# Shaping a minibinder for a Vibrio DUF2158 protein

The target is a DUF2158 domain-containing protein from Vibrio, possibly a single domain of it.

Target sequence: MSESNEHYTKMLGYRDDTTEVQCMVSNVVGLNFKEVNEVTDSEFLIGEWFMSVADKNHNVKIHGPYETMEQAMEYARKTLAVTSFRSTEWD

Starting design, a 67-residue minibinder: MSKKKLIKLALRKFKSRKNRILVIQSLQFIRPSKKGKKEIEKRLKNVSESPEKIKEFAKYLVKEYSQ

A model of the two together, with the target as the first chain:
Amino acid sequence: MSESNEHYTKMLGYRDDTTEVQCMVSNVVGLNFKEVNEVTDSEFLIGEWFMSVADKNHNVKIHGPYETMEQAMEYARKTLAVTSFRSTEWD
Amino acid sequence: MSKKKLIKLALRKFKSRKNRILVIQSLQFIRPSKKGKKEIEKRLKNVSESPEKIKEFAKYLVKEYSQ
């Protein structure tokens, strides 16, 4: 299984006025249910979405949890003027 | 070594939901090299789970390995 199929999805958010990543929207764990059950309680973080942003001083702020990716994306649109998202599976 | 291994290590090491979320999200935010992943693993194994140390660690990750 490739890294793009590690059981999490993340999207990078961009504004029109820069090529710099403005935020990340992700399902948090990047593990499947079996892998999570091996290391911690299985309910932690599975199925939850977050919007993450780094400020100019590299401090990370985490917003969420959200029930869907779309809710996290909408928050980024409203608060950071994000206009587009790209999958990171091209990393 | 993959980011998945680092995420599993963070889940094992930290007990606080807030600390787990901050570190795991910061790990997903970055693109470290193979050498960088080894350095991150070393530091992750040694960081204490105090609010201040976890914030410093998350900042380190983003500062050193941001996309």

The binder's helix 1 lies along target loop residues including Val29, Leu31 and Val39. Helix 2 crosses the target's strands at Met24, Phe50, Val60 and Ile62, while helix 4 rests against the target's His58.

All structures and effects on binding described here come from calculation, not experiment. Each trial alters the best design so far, called the template, and every substitution is in the binder.

## Trial 1

Problem: Arg17 forms a salt bridge with the target's Glu48, Arg20 grazes its Thr40 and Asp41, and Val62 rests on its His58 and Val60. What do Arg17→Phe, Arg20→Asp and Val62→Asp do together?

Solution: They are computed to be highly unfavorable, leaving no reliable pose. Removing positive charge near acidic residues and putting a carboxylate on a hydrophobic contact could both contribute.

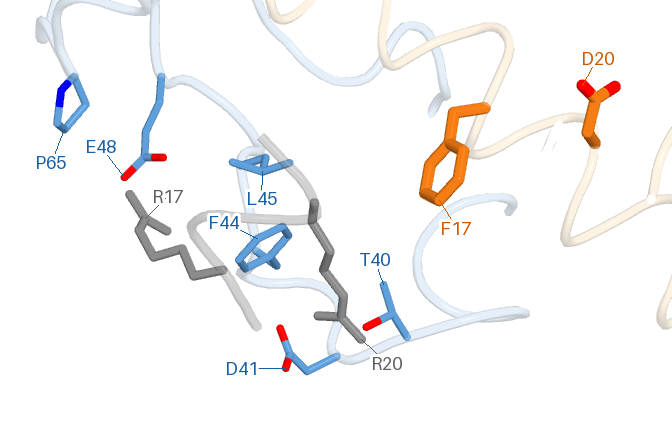
Arg17→Phe and Arg20→Asp on the template's pose near target Asp41 and Glu48, with old side chains gray, new ones orange and target residues blue. These views use one predicted model apiece and draw its polar contacts as dashes; the discussion ignores those that don't recur across predictions.

## Trial 2

Problem: Phe29, in helix 2, lies against the target's Met24 and Val53. How does Phe29→Leu fare?

Solution: Predicted affinity rises, and this becomes the template. Leu29 meets the target's Met24, Ser52 and Val60, and binder Val62 gains contact with target Ala54. A smaller hydrophobic group may sit more snugly on these strands.

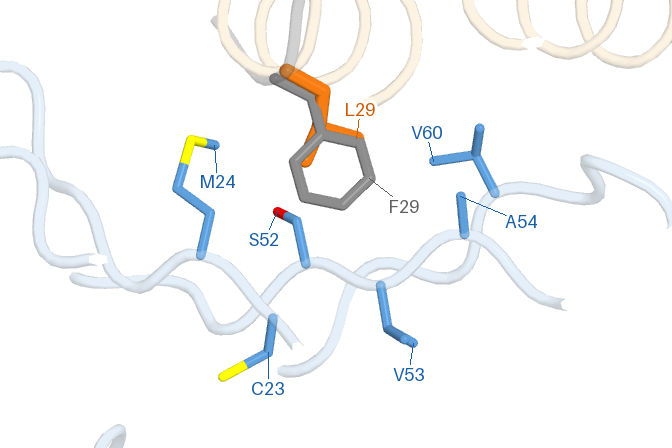
Phe29→Leu among target Met24, Ser52, Val53 and Val60.

## Trial 3

Problem: Lys4 pairs with the target's Glu35, Leu22 covers its Val60 and Ile62, and Gln25 hydrogen-bonds to its Ser26 and Ser52. What follows from Lys4→Arg, Leu22→Asn and Gln25→Ala?

Solution: The calculation strongly disfavors the set and finds no convincing placement. Polar asparagine on a hydrophobic patch is a plausible cause, though it is not tested alone.

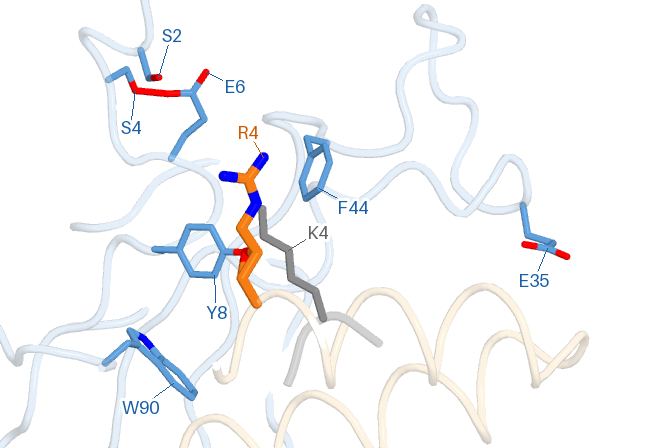
Lys4→Arg with target residues including Glu35, Phe44 and Trp90.

## Trial 4

Problem: Arg17 pairs with the target's Glu48, Ile24 has no lasting contact, and Val62 touches the target's Ala54, His58 and Val60. What about Arg17→Lys, Ile24→Leu and Val62→Ala?

Solution: The combination is predicted to be harmful. Lys17 keeps the salt bridge and Leu24 reaches target Val28, but Ala62 retains only target His58. The lost packing may outweigh the gain.

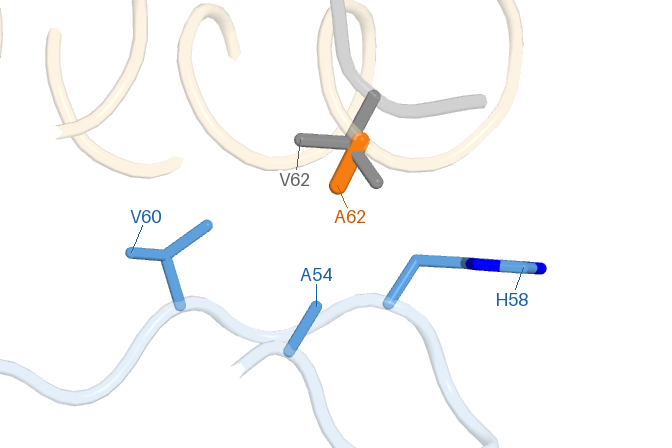
Val62→Ala beside target Ala54, His58 and Val60.

## Trial 5

Problem: Ile24 still lacks a steady partner, and Gln25 bonds to the target's Ser26 and Ser52. Gln28 touches the target's Met24 and makes a backbone hydrogen bond with its Lys10. How do Ile24→Asp, Gln25→Ala and Gln28→Tyr change things?

Solution: The calculation favors them, and all three join Leu29 in the template. The pose shifts. Asp24 forms a salt bridge with target Lys10 and touches target Val29, while Tyr28 lies against the target's Lys10, Met24 and Thr88. Both hydrogen-bond to the backbone of target Gly30, which binder Ile7 now also touches. These contacts may repay the bonds that Ala25 gives up, but this trial cannot divide the credit.

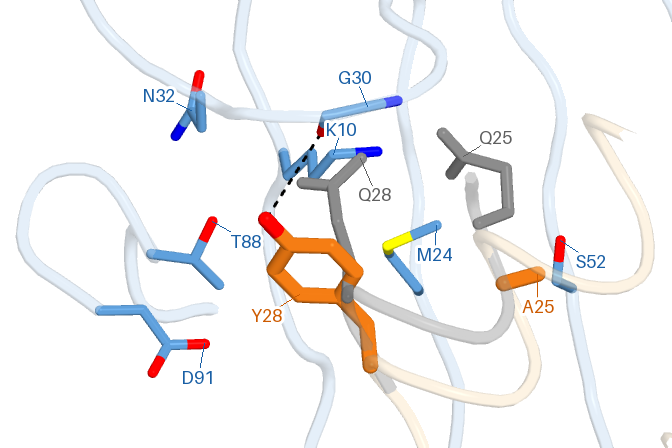
Gln28→Tyr and Gln25→Ala near target Lys10, Met24, Gly30, Ser52 and Thr88.

## Trial 6

Problem: Ile7, in helix 1, nestles against the target's Gly30 and Leu31. What is the effect of Ile7→Lys?

Solution: Predicted affinity falls steeply, and no dependable pose emerges. A flexible, charged chain probably cannot replace compact hydrophobic packing on this loop.

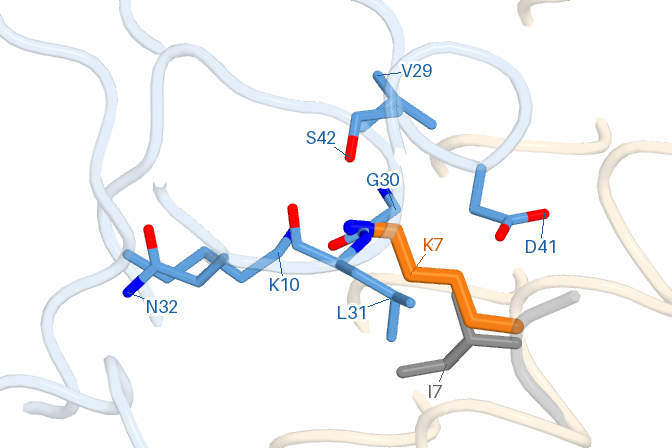
Ile7→Lys on the template's pose beside target Val29, Gly30 and Leu31.

## Trial 7

Problem: Lys55, in helix 4, makes no persistent contact with the target. What happens with Lys55→Glu?

Solution: The change is computed to be very unfavorable. Glu55 has no steady partner either, yet binder Lys4 and Ile7 lose their hold on target Leu31. Local contacts do not explain this, although the target is acidic overall and may repel added negative charge.

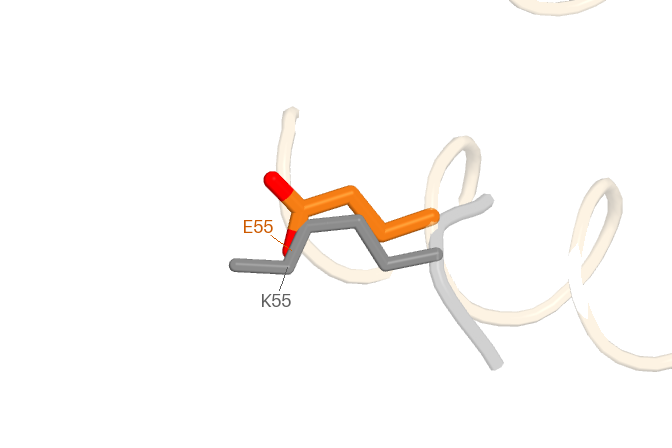
Lys55→Glu, with no target residue near enough to draw.

## Trial 8

Problem: Asp24 engages the target's Lys10, Val29 and Gly30 backbone. Where does Asp24→Ile, restoring the starting residue, lead?

Solution: It is predicted to be very harmful. Ile24 touches target Val28 instead, and binder Ile7 leaves target Gly30 and Leu31. This isolates the value of Asp24 in the template: its polar contacts probably help seat helix 1 too.

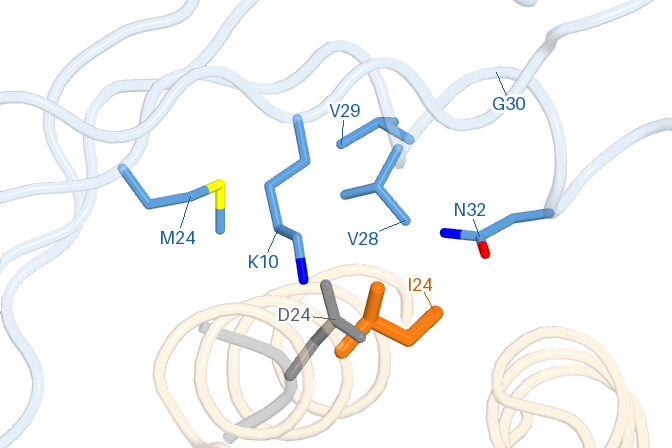
Asp24→Ile near target Lys10, Val28, Val29 and Gly30.

## Trial 9

Problem: Lys8 touches the target's Leu31 and pairs with its Asp41, Leu11 covers its Val29 and Gly30, and Lys59 leans on its His58. What comes of Lys8→Arg, Leu11→Tyr and Lys59→Asn?

Solution: Predicted affinity drops sharply, with no trustworthy pose. Tyrosine might crowd the loop, but the other substitutions cannot be ruled out.

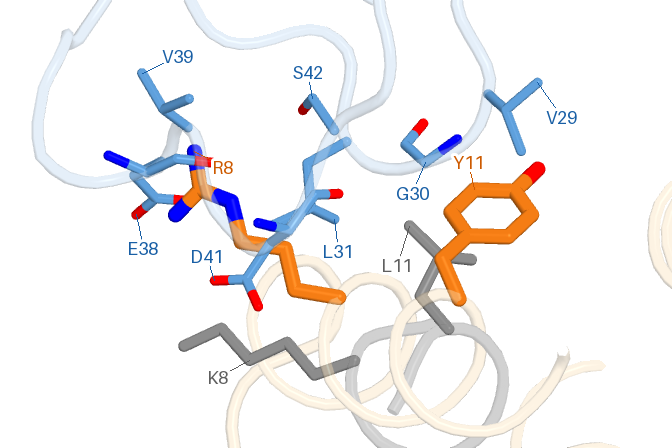
Leu11→Tyr and Lys8→Arg on the template's pose near target Val29, Gly30, Leu31 and Asp41.

## Trial 10

Problem: Lys4 rests on the target's Leu31, Arg20 pairs with its Glu43, and Ser26 brushes its Val60. How do Lys4→Arg, Arg20→Lys and Ser26→Ala perform?

Solution: This set is disfavored by the calculation. Each new residue keeps its predecessor's contact, so the contacts leave the decline unexplained.

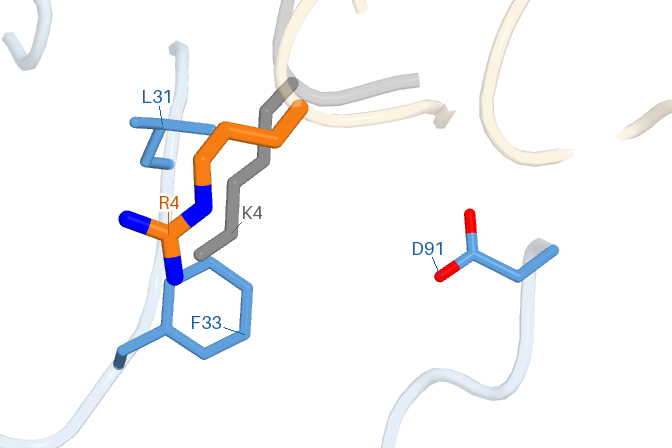
Lys4→Arg near target Leu31, Phe33 and Asp91.

## Trial 11

Problem: Lys3 lies against Asp91, the target's terminal residue. What does Lys3→Glu do?

Solution: The charge reversal is computed to be strongly unfavorable. Glu3 touches target Trp90 instead, binder Lys8 loses its packing on target Asp41, and binder Leu11 leaves target Gly30. Repulsion from the acidic terminus may unsettle helix 1.

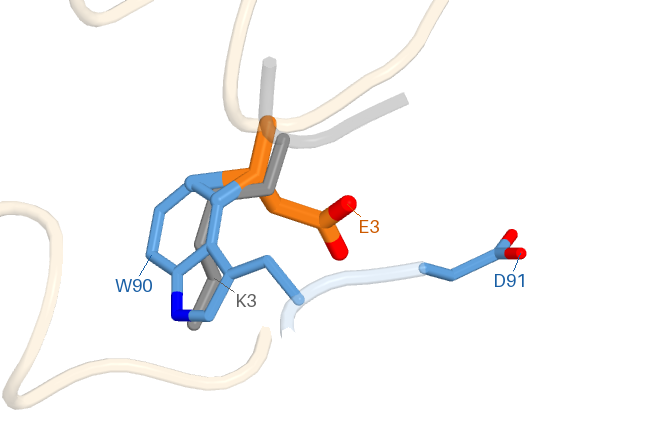
Lys3→Glu beside target Trp90 and Asp91.

## Trial 12

Problem: Asp24 bridges to the target's Lys10 and bonds to its Gly30 backbone. How does Asp24→Gln compare?

Solution: Predicted affinity falls a long way. The pose moves, Gln24 bonds to the backbone of target Asn27, and binder Ile7 loses target Gly30 and Leu31. Polarity alone seems insufficient: aspartate's charge, its short reach or both probably matter.

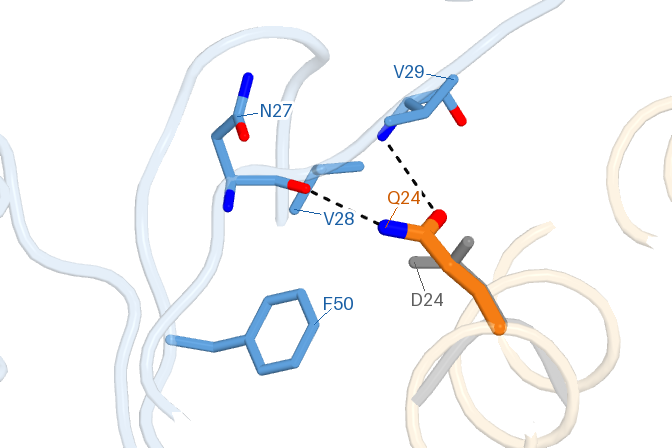
Asp24→Gln near target Asn27, Val28 and Val29, with the old binder laid onto the new pose.

## Trial 13

Problem: Leu29 now sits against the target's Cys23 and Val53. What results from Leu29→Asn?

Solution: The calculation heavily disfavors it, and the binder's placement becomes uncertain. Asparagine is close to leucine in size, so the likely cost is a polar amide on a nonpolar surface.

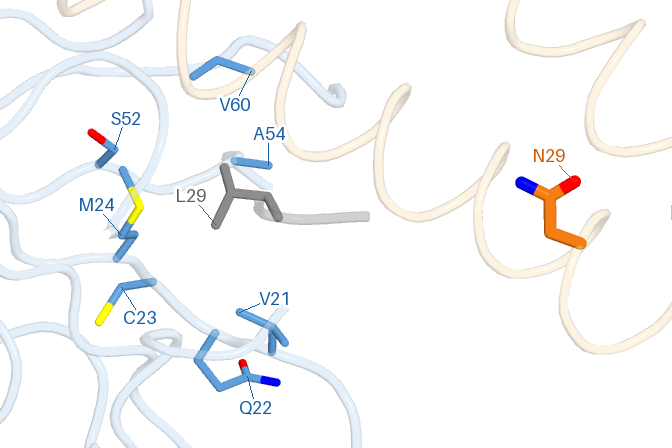
Leu29→Asn on the template's pose near target Cys23, Met24, Ser52 and Val60.

## Trial 14

Problem: Arg20 pairs with the target's Glu43, while Asp24 and Tyr28 both engage its Lys10 and Gly30. What do Arg20→Lys, Asp24→Ile and Tyr28→Gln produce?

Solution: Together they are predicted to be severely harmful. In a shifted pose, Lys20 has no steady partner, Ile24 touches target Val28, and Gln28 bonds to target Lys10 and Ser26. Losing Asp24 was already costly alone, so the other substitutions' shares remain unclear.

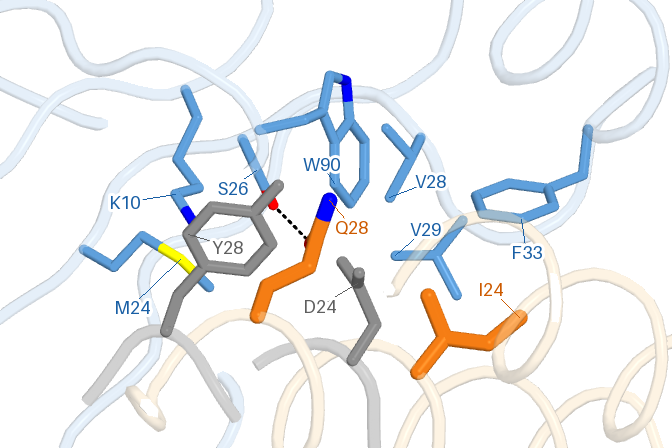
Tyr28→Gln and Asp24→Ile near target Lys10, Met24, Ser26 and Val28.

## Trial 15

Problem: Ser26 only skims the target's Val60. What is the outcome of Ser26→Gln?

Solution: Predicted affinity plunges, and no credible pose is found. So light a contact explains little, though a longer side chain may not fit here.

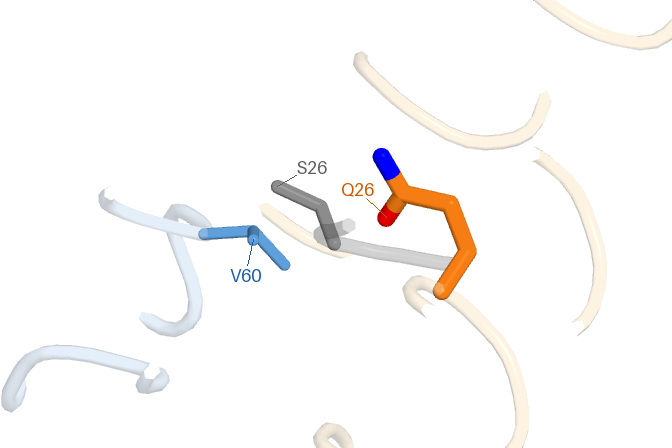
Ser26→Gln beside target Val60.

## Trial 16

Problem: Ile7 contacts the target's Gly30 and Leu31. How does Ile7→Met fare?

Solution: It is computed to be highly unfavorable. The pose shifts, Met7 scarcely reaches target Leu31, and binder Leu11 loses target Val29. Since lysine is also disfavored, isoleucine's branched shape may matter beyond its hydrophobicity.

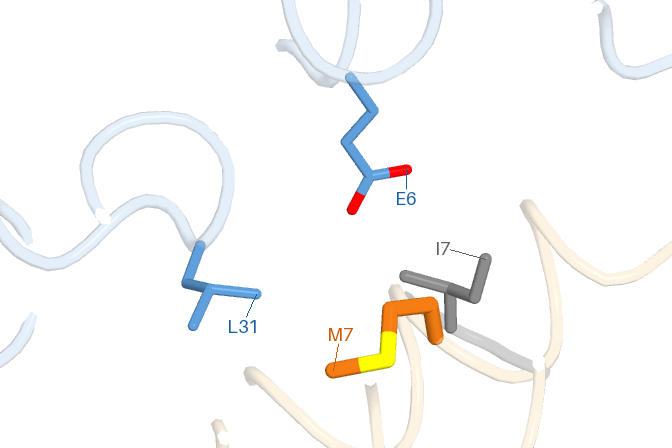
Ile7→Met near target Glu6 and Leu31, with the old binder laid onto the new pose.

## What this target wants

The best design comes from trial 5 and carries Ile24→Asp, Gln25→Ala, Gln28→Tyr and Phe29→Leu. Its predicted binding is far better than the start's, with a confidently modelled interface.

Final design: MSKKKLIKLALRKFKSRKNRILVDASLYLIRPSKKGKKEIEKRLKNVSESPEKIKEFAKYLVKEYSQ

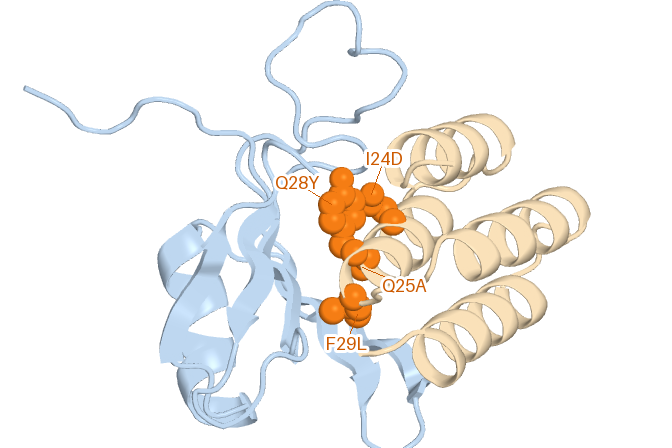
The final complex, with the target pale blue, the binder pale orange and side chains that differ from the start as orange spheres.

The predictions favor a binder that grips both the target's Val29–Leu31 loop and its strands. The clearest preferences are for branched Ile7 on the loop, acidic Asp24 facing target Lys10, and hydrophobic Leu29 against target Cys23 and Val53. Aromatic Tyr28 and hydrophobic Leu11, Ile21, Leu22 and Val62 complete the packing, though none is tested alone.

Elsewhere, the predictions favor positive charge. Binder Lys8 and Arg12 pair with target Asp41, binder Arg17 with target Glu48, and binder Arg20 with target Glu43. They argue against glutamate at binder positions 3 and 55, long unbranched chains at 7, neutral replacements at 24, a larger side chain at 26, and a polar one at 29.